# Substitutions in a minibinder against a Tribolium castaneum-annotated C-type lectin

The target is a C-type lectin from Lepeophtheirus salmonis.

Target sequence: MRLIISTALLFSLVICSEQSQTFRRVVQQTPFRFARQSSSSQGGVTTFTHGCAHTAPNFTADDGSRYILTFLNDCKSFTAQQADEYCQGNGGKTISLDTTDKGNFVNQLMVKYAQRYIWTGGRINHARSTVTWPSGLSEGYTRGKRFWSHTGGSSRSVDIPQPDNRDGNEVCLAVLNNFYADGVKWHDVGCTHKKPTICEFK

Starting binder sequence: DDDELDEGERELDRRAAENLAARIERRIAELIAQGASPELIQRFIRLYEALERERRPGRKAKGLRTLLEMARAV

In silico complex, binder last:
Amino acid sequence: MRLIISTALLFSLVICSEQSQTFRRVVQQTPFRFARQSSSSQGGVTTFTHGCAHTAPNFTADDGSRYILTFLNDCKSFTAQQADEYCQGNGGKTISLDTTDKGNFVNQLMVKYAQRYIWTGGRINHARSTVTWPSGLSEGYTRGKRFWSHTGGSSRSVDIPQPDNRDGNEVCLAVLNNFYADGVKWHDVGCTHKKPTICEFK
Amino acid sequence: DDDELDEGERELDRRAAENLAARIERRIAELIAQGASPELIQRFIRLYEALERERRPGRKAKGLRTLLEMARAV
């Protein structure tokens, strides 16, 4: 009973480890020579997050940085949280607009691909007038200045500079394309609204 | 289908339509004061009226989106 049980236990552990390795191999690499030959179908298992397939980056910027533009893959319907989960599942992060160059880059993409809106990874603290990005950077802002819309959400009598927390719970930063005839601008919107996103990779 | 947009996205279009309609109304007043042709003024009046109609509750989302694209080009 001692040797046979030990052998069966070792086989079970090996099989369990191989199943765990097989899942990692679909995403990463295989450790066997026969698995290398069999791993010619390495892309045979497709992983999904919120109904969207995980993919390689589909856009490379001039500086060599890589992105997933989810609207090029017909992945257009994430909440802000789902966008974060999708990008993290792909090994990246929802885009941080923490430099002027990245803000301009995304604005140019919005125009080039005629996108109405996207989620960023930005989260707004209205009380402190700060945005926190997935990069870990937090920045102060002045409403309606720089990338922020000076008019979005206006009433008939006044322009209301963004972010305005119009519903009292709008903490998610979206880029909107010319909604107010003011070009591509940042807005705070409700986090459960559905939008495509941009994942970035370092 | 037009009704597949979530309510949050439809609300963004309604907010934009409200803002643009107000801007077009001001432009109509300016055109009248400048003595612009009645034909030009009438085109802006029709656009204003269409925006006010299409942003009402119960209107199709696609109709409003198309109209917003036209209004933003003016």

Every gain, loss and neutral result described here, like every structure, is computed rather than measured.

## Alanine 16 to isoleucine, arginine 65 to isoleucine

This mutant ranks far worse than the starting design, our template. In the template, binder Ala16 rests against target Phe179, and binder Arg65 lies against target Arg116. Isoleucine removes that like-charge pairing but may crowd Phe179. The mutant cannot be placed reliably, so its contacts are unknown.

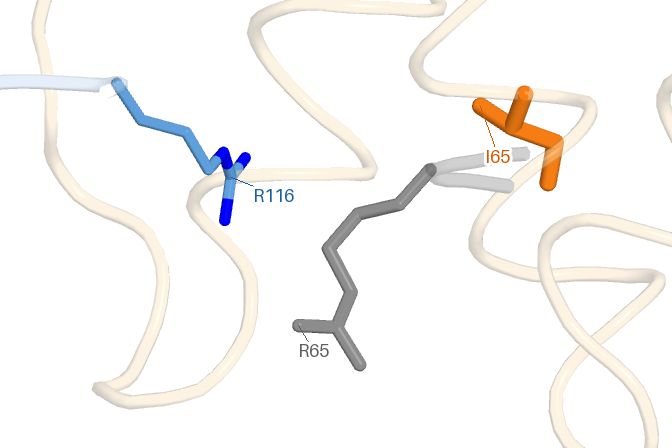
Arginine 65 to isoleucine beside target Arg116, with the old side chain gray, the new one orange and the target blue. Each close-up shows one of several predicted models, with close polar atoms joined by dashes; the text counts only contacts that most of the models share.

## Aspartate 6 to glutamate, glutamate 9 to glycine

The pair is predicted to be strongly deleterious. Both original residues hydrogen-bond to the backbone of target Lys194, and binder Glu9 also meets target Tyr117 and Lys195. No dependable complex emerges, but glycine cannot supply those side-chain contacts and may loosen the binder's first helix.

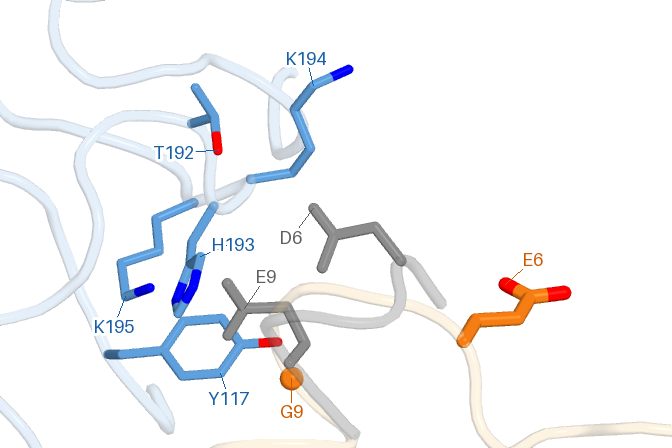
Aspartate 6 to glutamate and glutamate 9 to glycine near target Tyr117, Lys194 and Lys195.

## Alanine 22 to lysine, arginine 23 to tyrosine

These substitutions are expected to hurt badly. Binder Ala22 sits against target Arg156, where lysine could bring repulsion, while binder Arg23 hydrogen-bonds to the backbone of target Tyr180. With the mutant's placement uncertain, either change could be responsible.

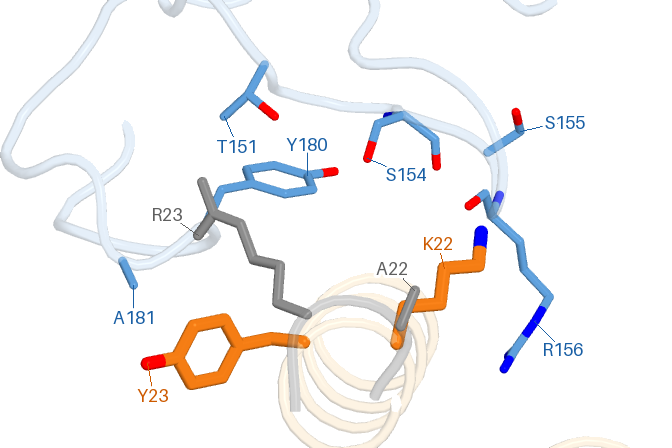
Alanine 22 to lysine and arginine 23 to tyrosine near target Arg156 and Tyr180.

## Arginine 23 to tyrosine, arginine 65 to lysine

The mutant ranks far worse and has no trustworthy bound model. Lysine preserves the charge at binder position 65. Suspicion therefore leans toward the rigid tyrosine, which may miss the backbone of target Tyr180, although neither substitution is tested alone.

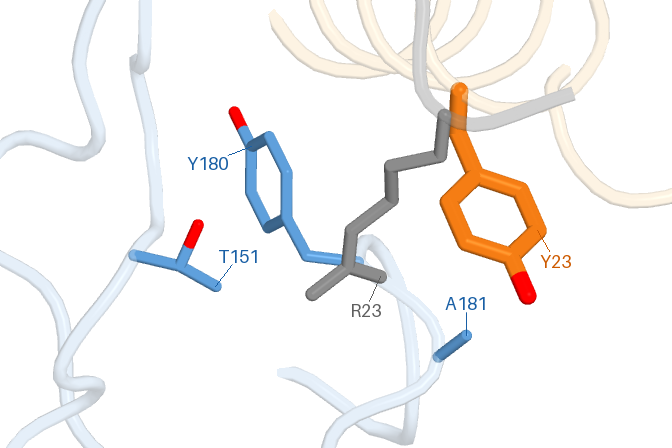
Arginine 23 to tyrosine near target Thr151, Tyr180 and Ala181.

## Alanine 16 to leucine, arginine 23 to valine

A strongly deleterious effect is predicted, with the new contacts unresolved. Leucine may be too large for the space beside target Phe179. Valine has no side-chain donor for the backbone of target Tyr180, and it generally suits helices less well.

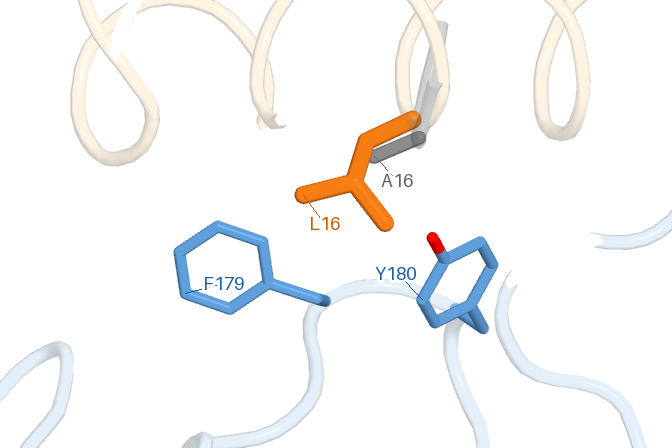
Alanine 16 to leucine beside target Phe179 and Tyr180.

## Alanine 16 to histidine, glutamate 25 to histidine

Together, the histidines are expected to hurt greatly. One puts a polar ring where a methyl group met target Phe179, and the other removes the acid paired with target Arg156. Both are plausible costs, though no reliable structure confirms them.

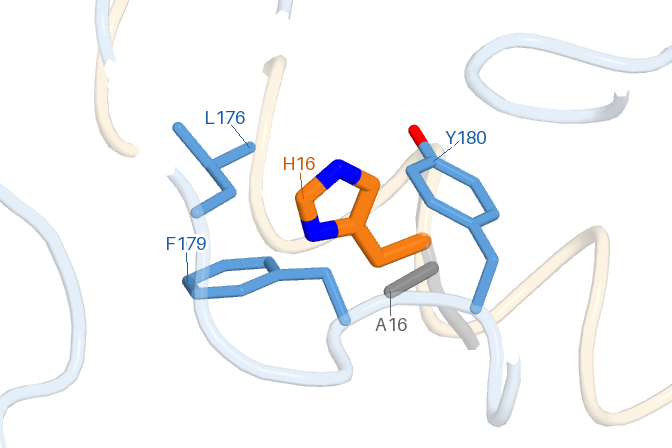
Alanine 16 to histidine near target Leu176, Phe179 and Tyr180.

## Asparagine 19 to leucine, leucine 20 to tryptophan

This combination ranks far worse. In the template, binder Asn19 leans on target Tyr180, while binder Leu20 only grazes target residues 179 to 181. The mutant finds no convincing position, perhaps because this loop cannot accommodate the extra hydrophobic bulk.

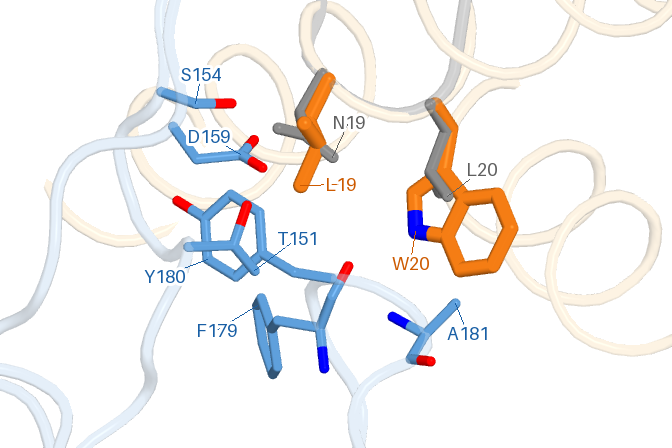
Asparagine 19 to leucine and leucine 20 to tryptophan near target Phe179, Tyr180 and Ala181.

## Glutamate 9 to histidine, alanine 16 to glycine

The prediction is strongly deleterious, and the binding geometry is unclear. Histidine gives up the charge that pairs with target Lys195. Glycine removes the methyl group facing target Phe179 and may destabilize the binder's helix.

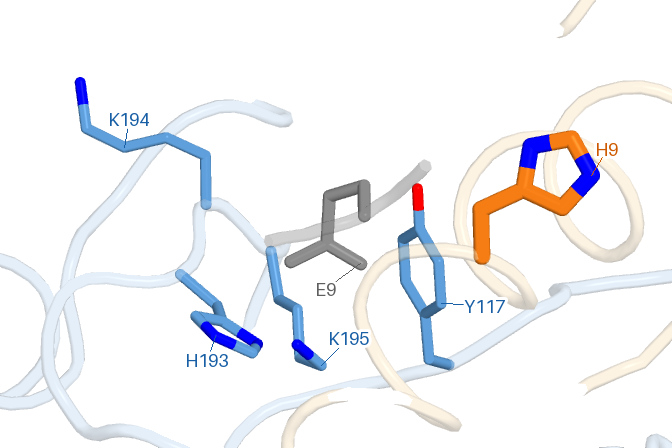
Glutamate 9 to histidine near target Tyr117, Lys194 and Lys195.

## Aspartate 6 to glutamate, arginine 15 to lysine

Although both charges are conserved, the mutant ranks far worse. Binder Arg15 forms salt bridges with target Asp167 and Glu170, and binder Asp6 bonds to the backbone of target Lys194. Altered reach may matter, but without a credible complex the contacts do not explain so large a loss.

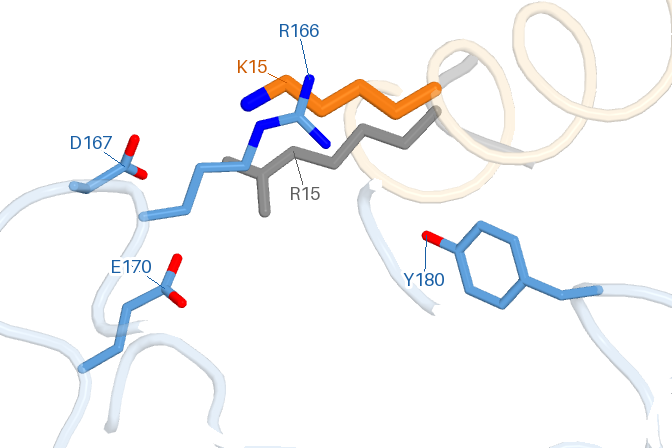
Arginine 15 to lysine near target Arg166, Asp167 and Glu170.

## Aspartate 13 to glutamine, glutamate 18 to methionine

These changes are expected to hurt severely. Binder Asp13 and Glu18 form salt bridges with target Arg116 and Arg166, respectively. Neutral replacements cannot keep those pairings, which may be why the mutant has no well-defined placement.

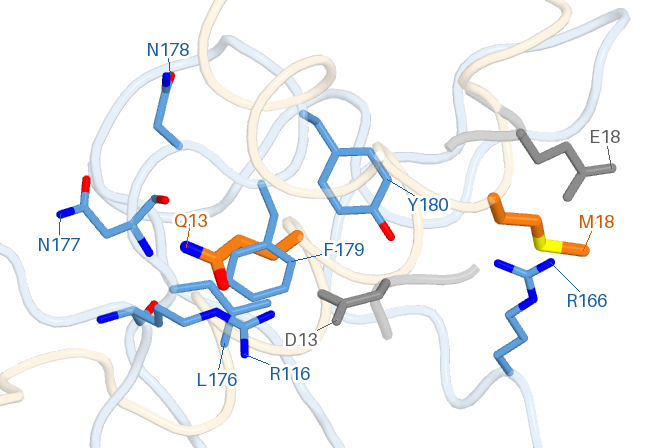
Aspartate 13 to glutamine and glutamate 18 to methionine near target Arg116 and Arg166.

## Leucine 12 to methionine, glycine 58 to tyrosine

This mutant is predicted to be strongly beneficial and becomes the template. Where binder Leu12 touched target Phe179, the flexible Met12 also reaches target Tyr117, Leu176 and Lys195. In the third helix, binder Tyr58 lies against target Arg116, whereas glycine had no lasting contact.

The binder shifts, bringing its Leu20 against target Tyr180 and its Arg26 into a salt bridge with target Asp159. Binder Arg65 leaves the like-charged target Arg116 and bonds to the backbone of target Asn178. The gain may come from this whole rearrangement and cannot be assigned to either substitution.

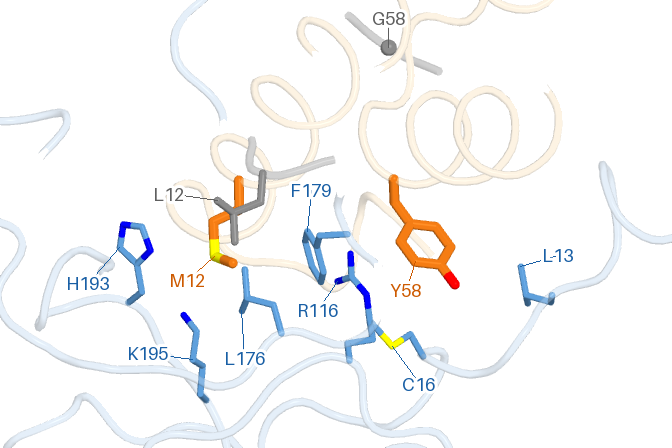
Leucine 12 to methionine and glycine 58 to tyrosine near target Arg116, Leu176, Phe179 and Lys195.

## Leucine 67 to lysine, leucine 68 to glutamine

Against the new template, this pair ranks far worse and yields no reliable complex. Binder Leu67 has no persistent target contact, and binder Leu68 only brushes target Ala181. The interface offers little explanation, so the polar replacements may instead disturb the binder's own helical packing.

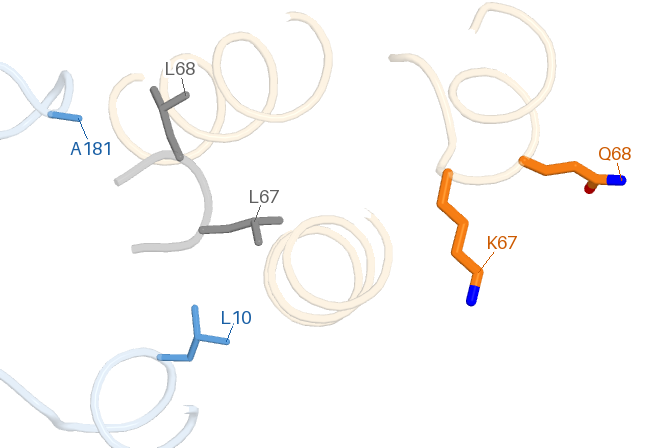
Leucine 67 to lysine and leucine 68 to glutamine with target Leu10 and Ala181.

## Arginine 15 to phenylalanine, glutamate 69 to leucine

The predicted effect is neutral, so the template stays. Binder Phe15 gives up a salt bridge with target Asp167 and a like-charge encounter with target Arg166, instead meeting target Ser154 through packing and a backbone hydrogen bond. Binder Leu69 still touches target Ala181 but loses the bond to target Asn178. Gains and losses may cancel as the binder shifts.

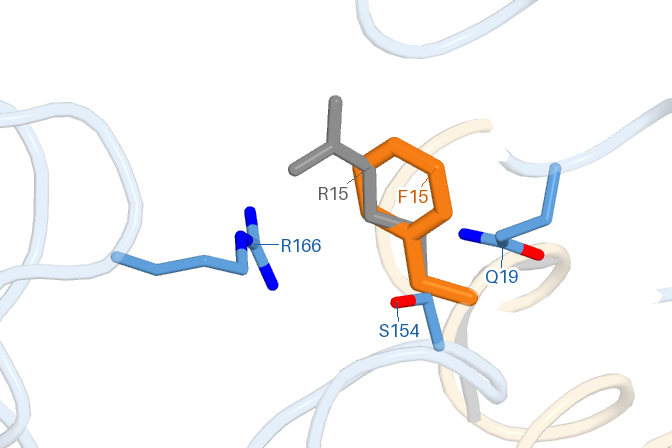
Arginine 15 to phenylalanine near target Ser154 and Arg166.

## Methionine 12 to glutamate, arginine 23 to glutamine

These substitutions are expected to help, and both enter the template. Binder Glu12 trades methionine's broad packing for a salt bridge with target Lys195 and a hydrogen bond and packing with target His193. Binder Gln23 loses contact with target Val158 but preserves the bond to the backbone of target Tyr180, a role an amide suits.

As the binder adjusts, its Glu18 pairs with target Arg166 and its Asn19 bonds to the backbone of target Gly153. Better polar matching plausibly underlies the joint gain.

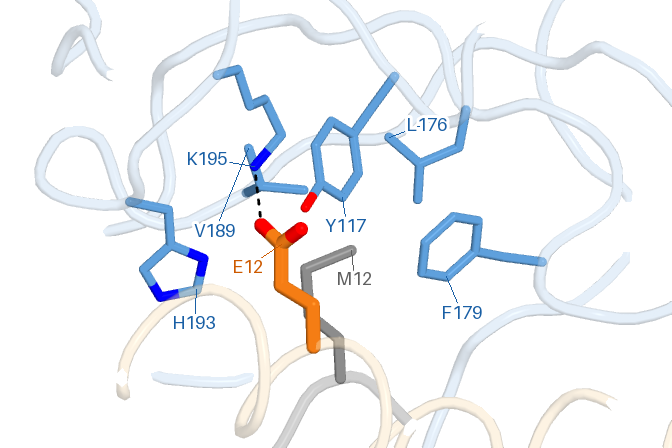
Methionine 12 to glutamate near target Phe179, His193 and Lys195.

## Arginine 26 to lysine, tyrosine 58 to phenylalanine

The mutant ranks worse. Binder Phe58 still meets target Arg116, and binder Lys26 keeps the salt bridge with target Asp159, but arginine's contacts with target residues 156 to 158 disappear. Binder Ala22 and Glu25 also release target Arg156, suggesting that charge alone does not hold this loop.

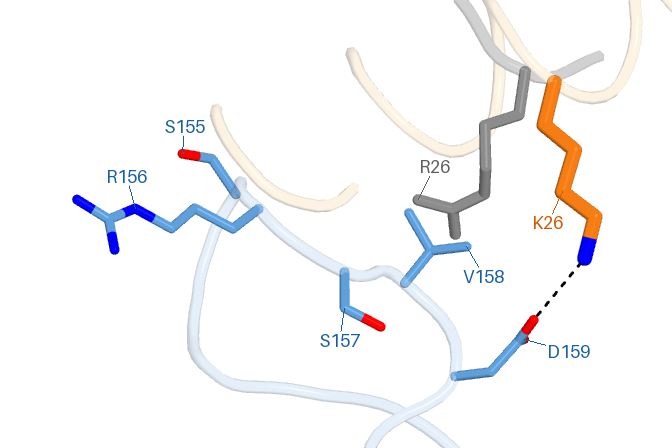
Arginine 26 to lysine beside target Arg156, Ser157, Val158 and Asp159.

## Tyrosine 58 to valine, threonine 66 to phenylalanine

This pair ranks about level with the template and is not kept. Binder Val58 scarcely reaches target Arg116, while binder Phe66 meets target Leu13, a contact threonine lacked. The new hydrophobic contact may offset the lost ring.

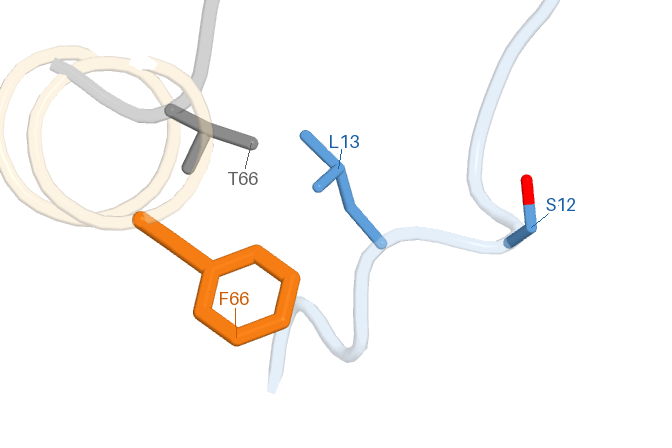
Threonine 66 to phenylalanine beside target Ser12 and Leu13.

## Glutamate 9 to serine, asparagine 19 to glutamine

The changes are predicted to be deleterious. Binder Ser9 retains the hydrogen bond to target Tyr117. Binder Gln19 touches more of the target, moving its backbone bond from target Gly153 to Val158. Its extra length may displace neighbors, since binder Glu18 loses target Arg166 and binder Arg26 loses target Arg156 and Ser157.

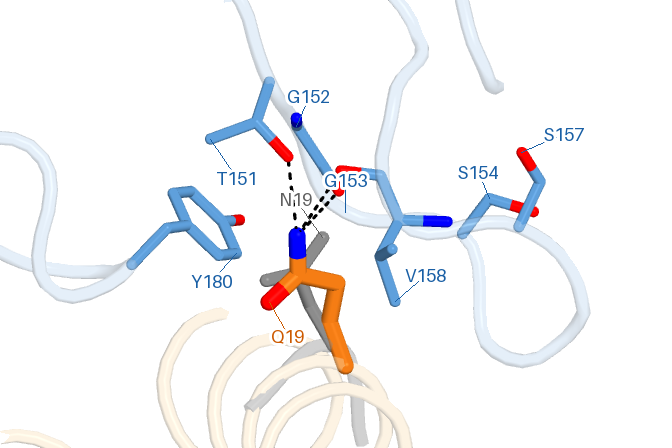
Asparagine 19 to glutamine near target Thr151, Gly153, Val158 and Tyr180.

## Glutamate 12 to arginine, glutamate 69 to glutamine

This mutant ranks far worse and docks differently. Binder Arg12 abandons target His193 and Lys195 for target Phe179 and Tyr180, plausibly repelled by the lysine. Binder Gln69 loses the bond to target Asn178, but that loss was tolerated with leucine, making the charge reversal the likelier cause.

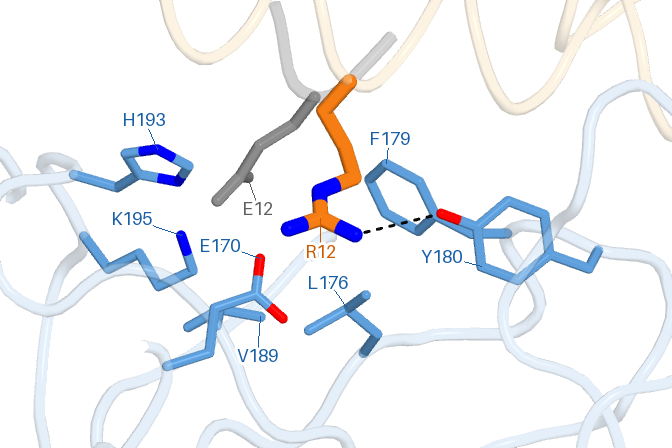
Glutamate 12 to arginine near target Phe179, Tyr180, His193 and Lys195.

## The final template and what the target favors

The best design ranks far better than the start. It carries leucine 12 to glutamate, arginine 23 to glutamine and glycine 58 to tyrosine.

Final binder sequence: DDDELDEGEREEDRRAAENLAAQIERRIAELIAQGASPELIQRFIRLYEALERERRPYRKAKGLRTLLEMARAV

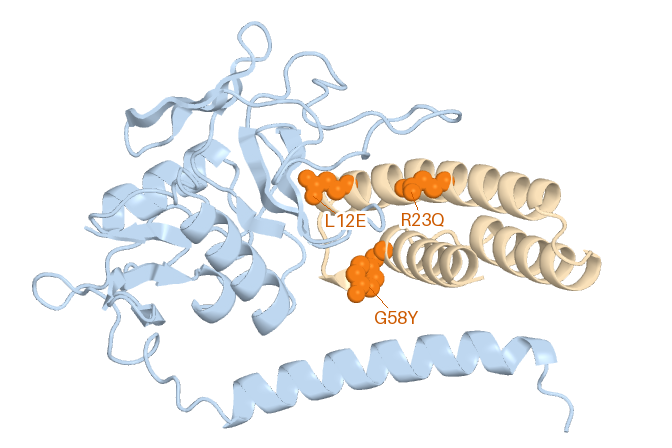
The final complex, with the target pale blue, the binder pale orange and the substituted side chains as orange spheres.

Because substitutions came in pairs, preferences at single positions are inferences. The predictions favor a first helix whose acids at 12, 13, 18 and 25 meet target Lys195, Arg116, Arg166 and Arg156, respectively. They also favor a small alanine at 16 against target Phe179, asparagine at 19 and glutamine at 23 bonding to the target's backbone, and arginine at 26 spanning target residues 156 to 159. In the third helix, binder Tyr58 covers target Arg116, though it appears replaceable, and binder Arg65 holds the backbone of target Asn178 and Phe179.

The predictions argue against resizing binder position 16, placing positive charge at 12 or 22, neutralizing the paired acids, or making leucines 67 and 68 polar.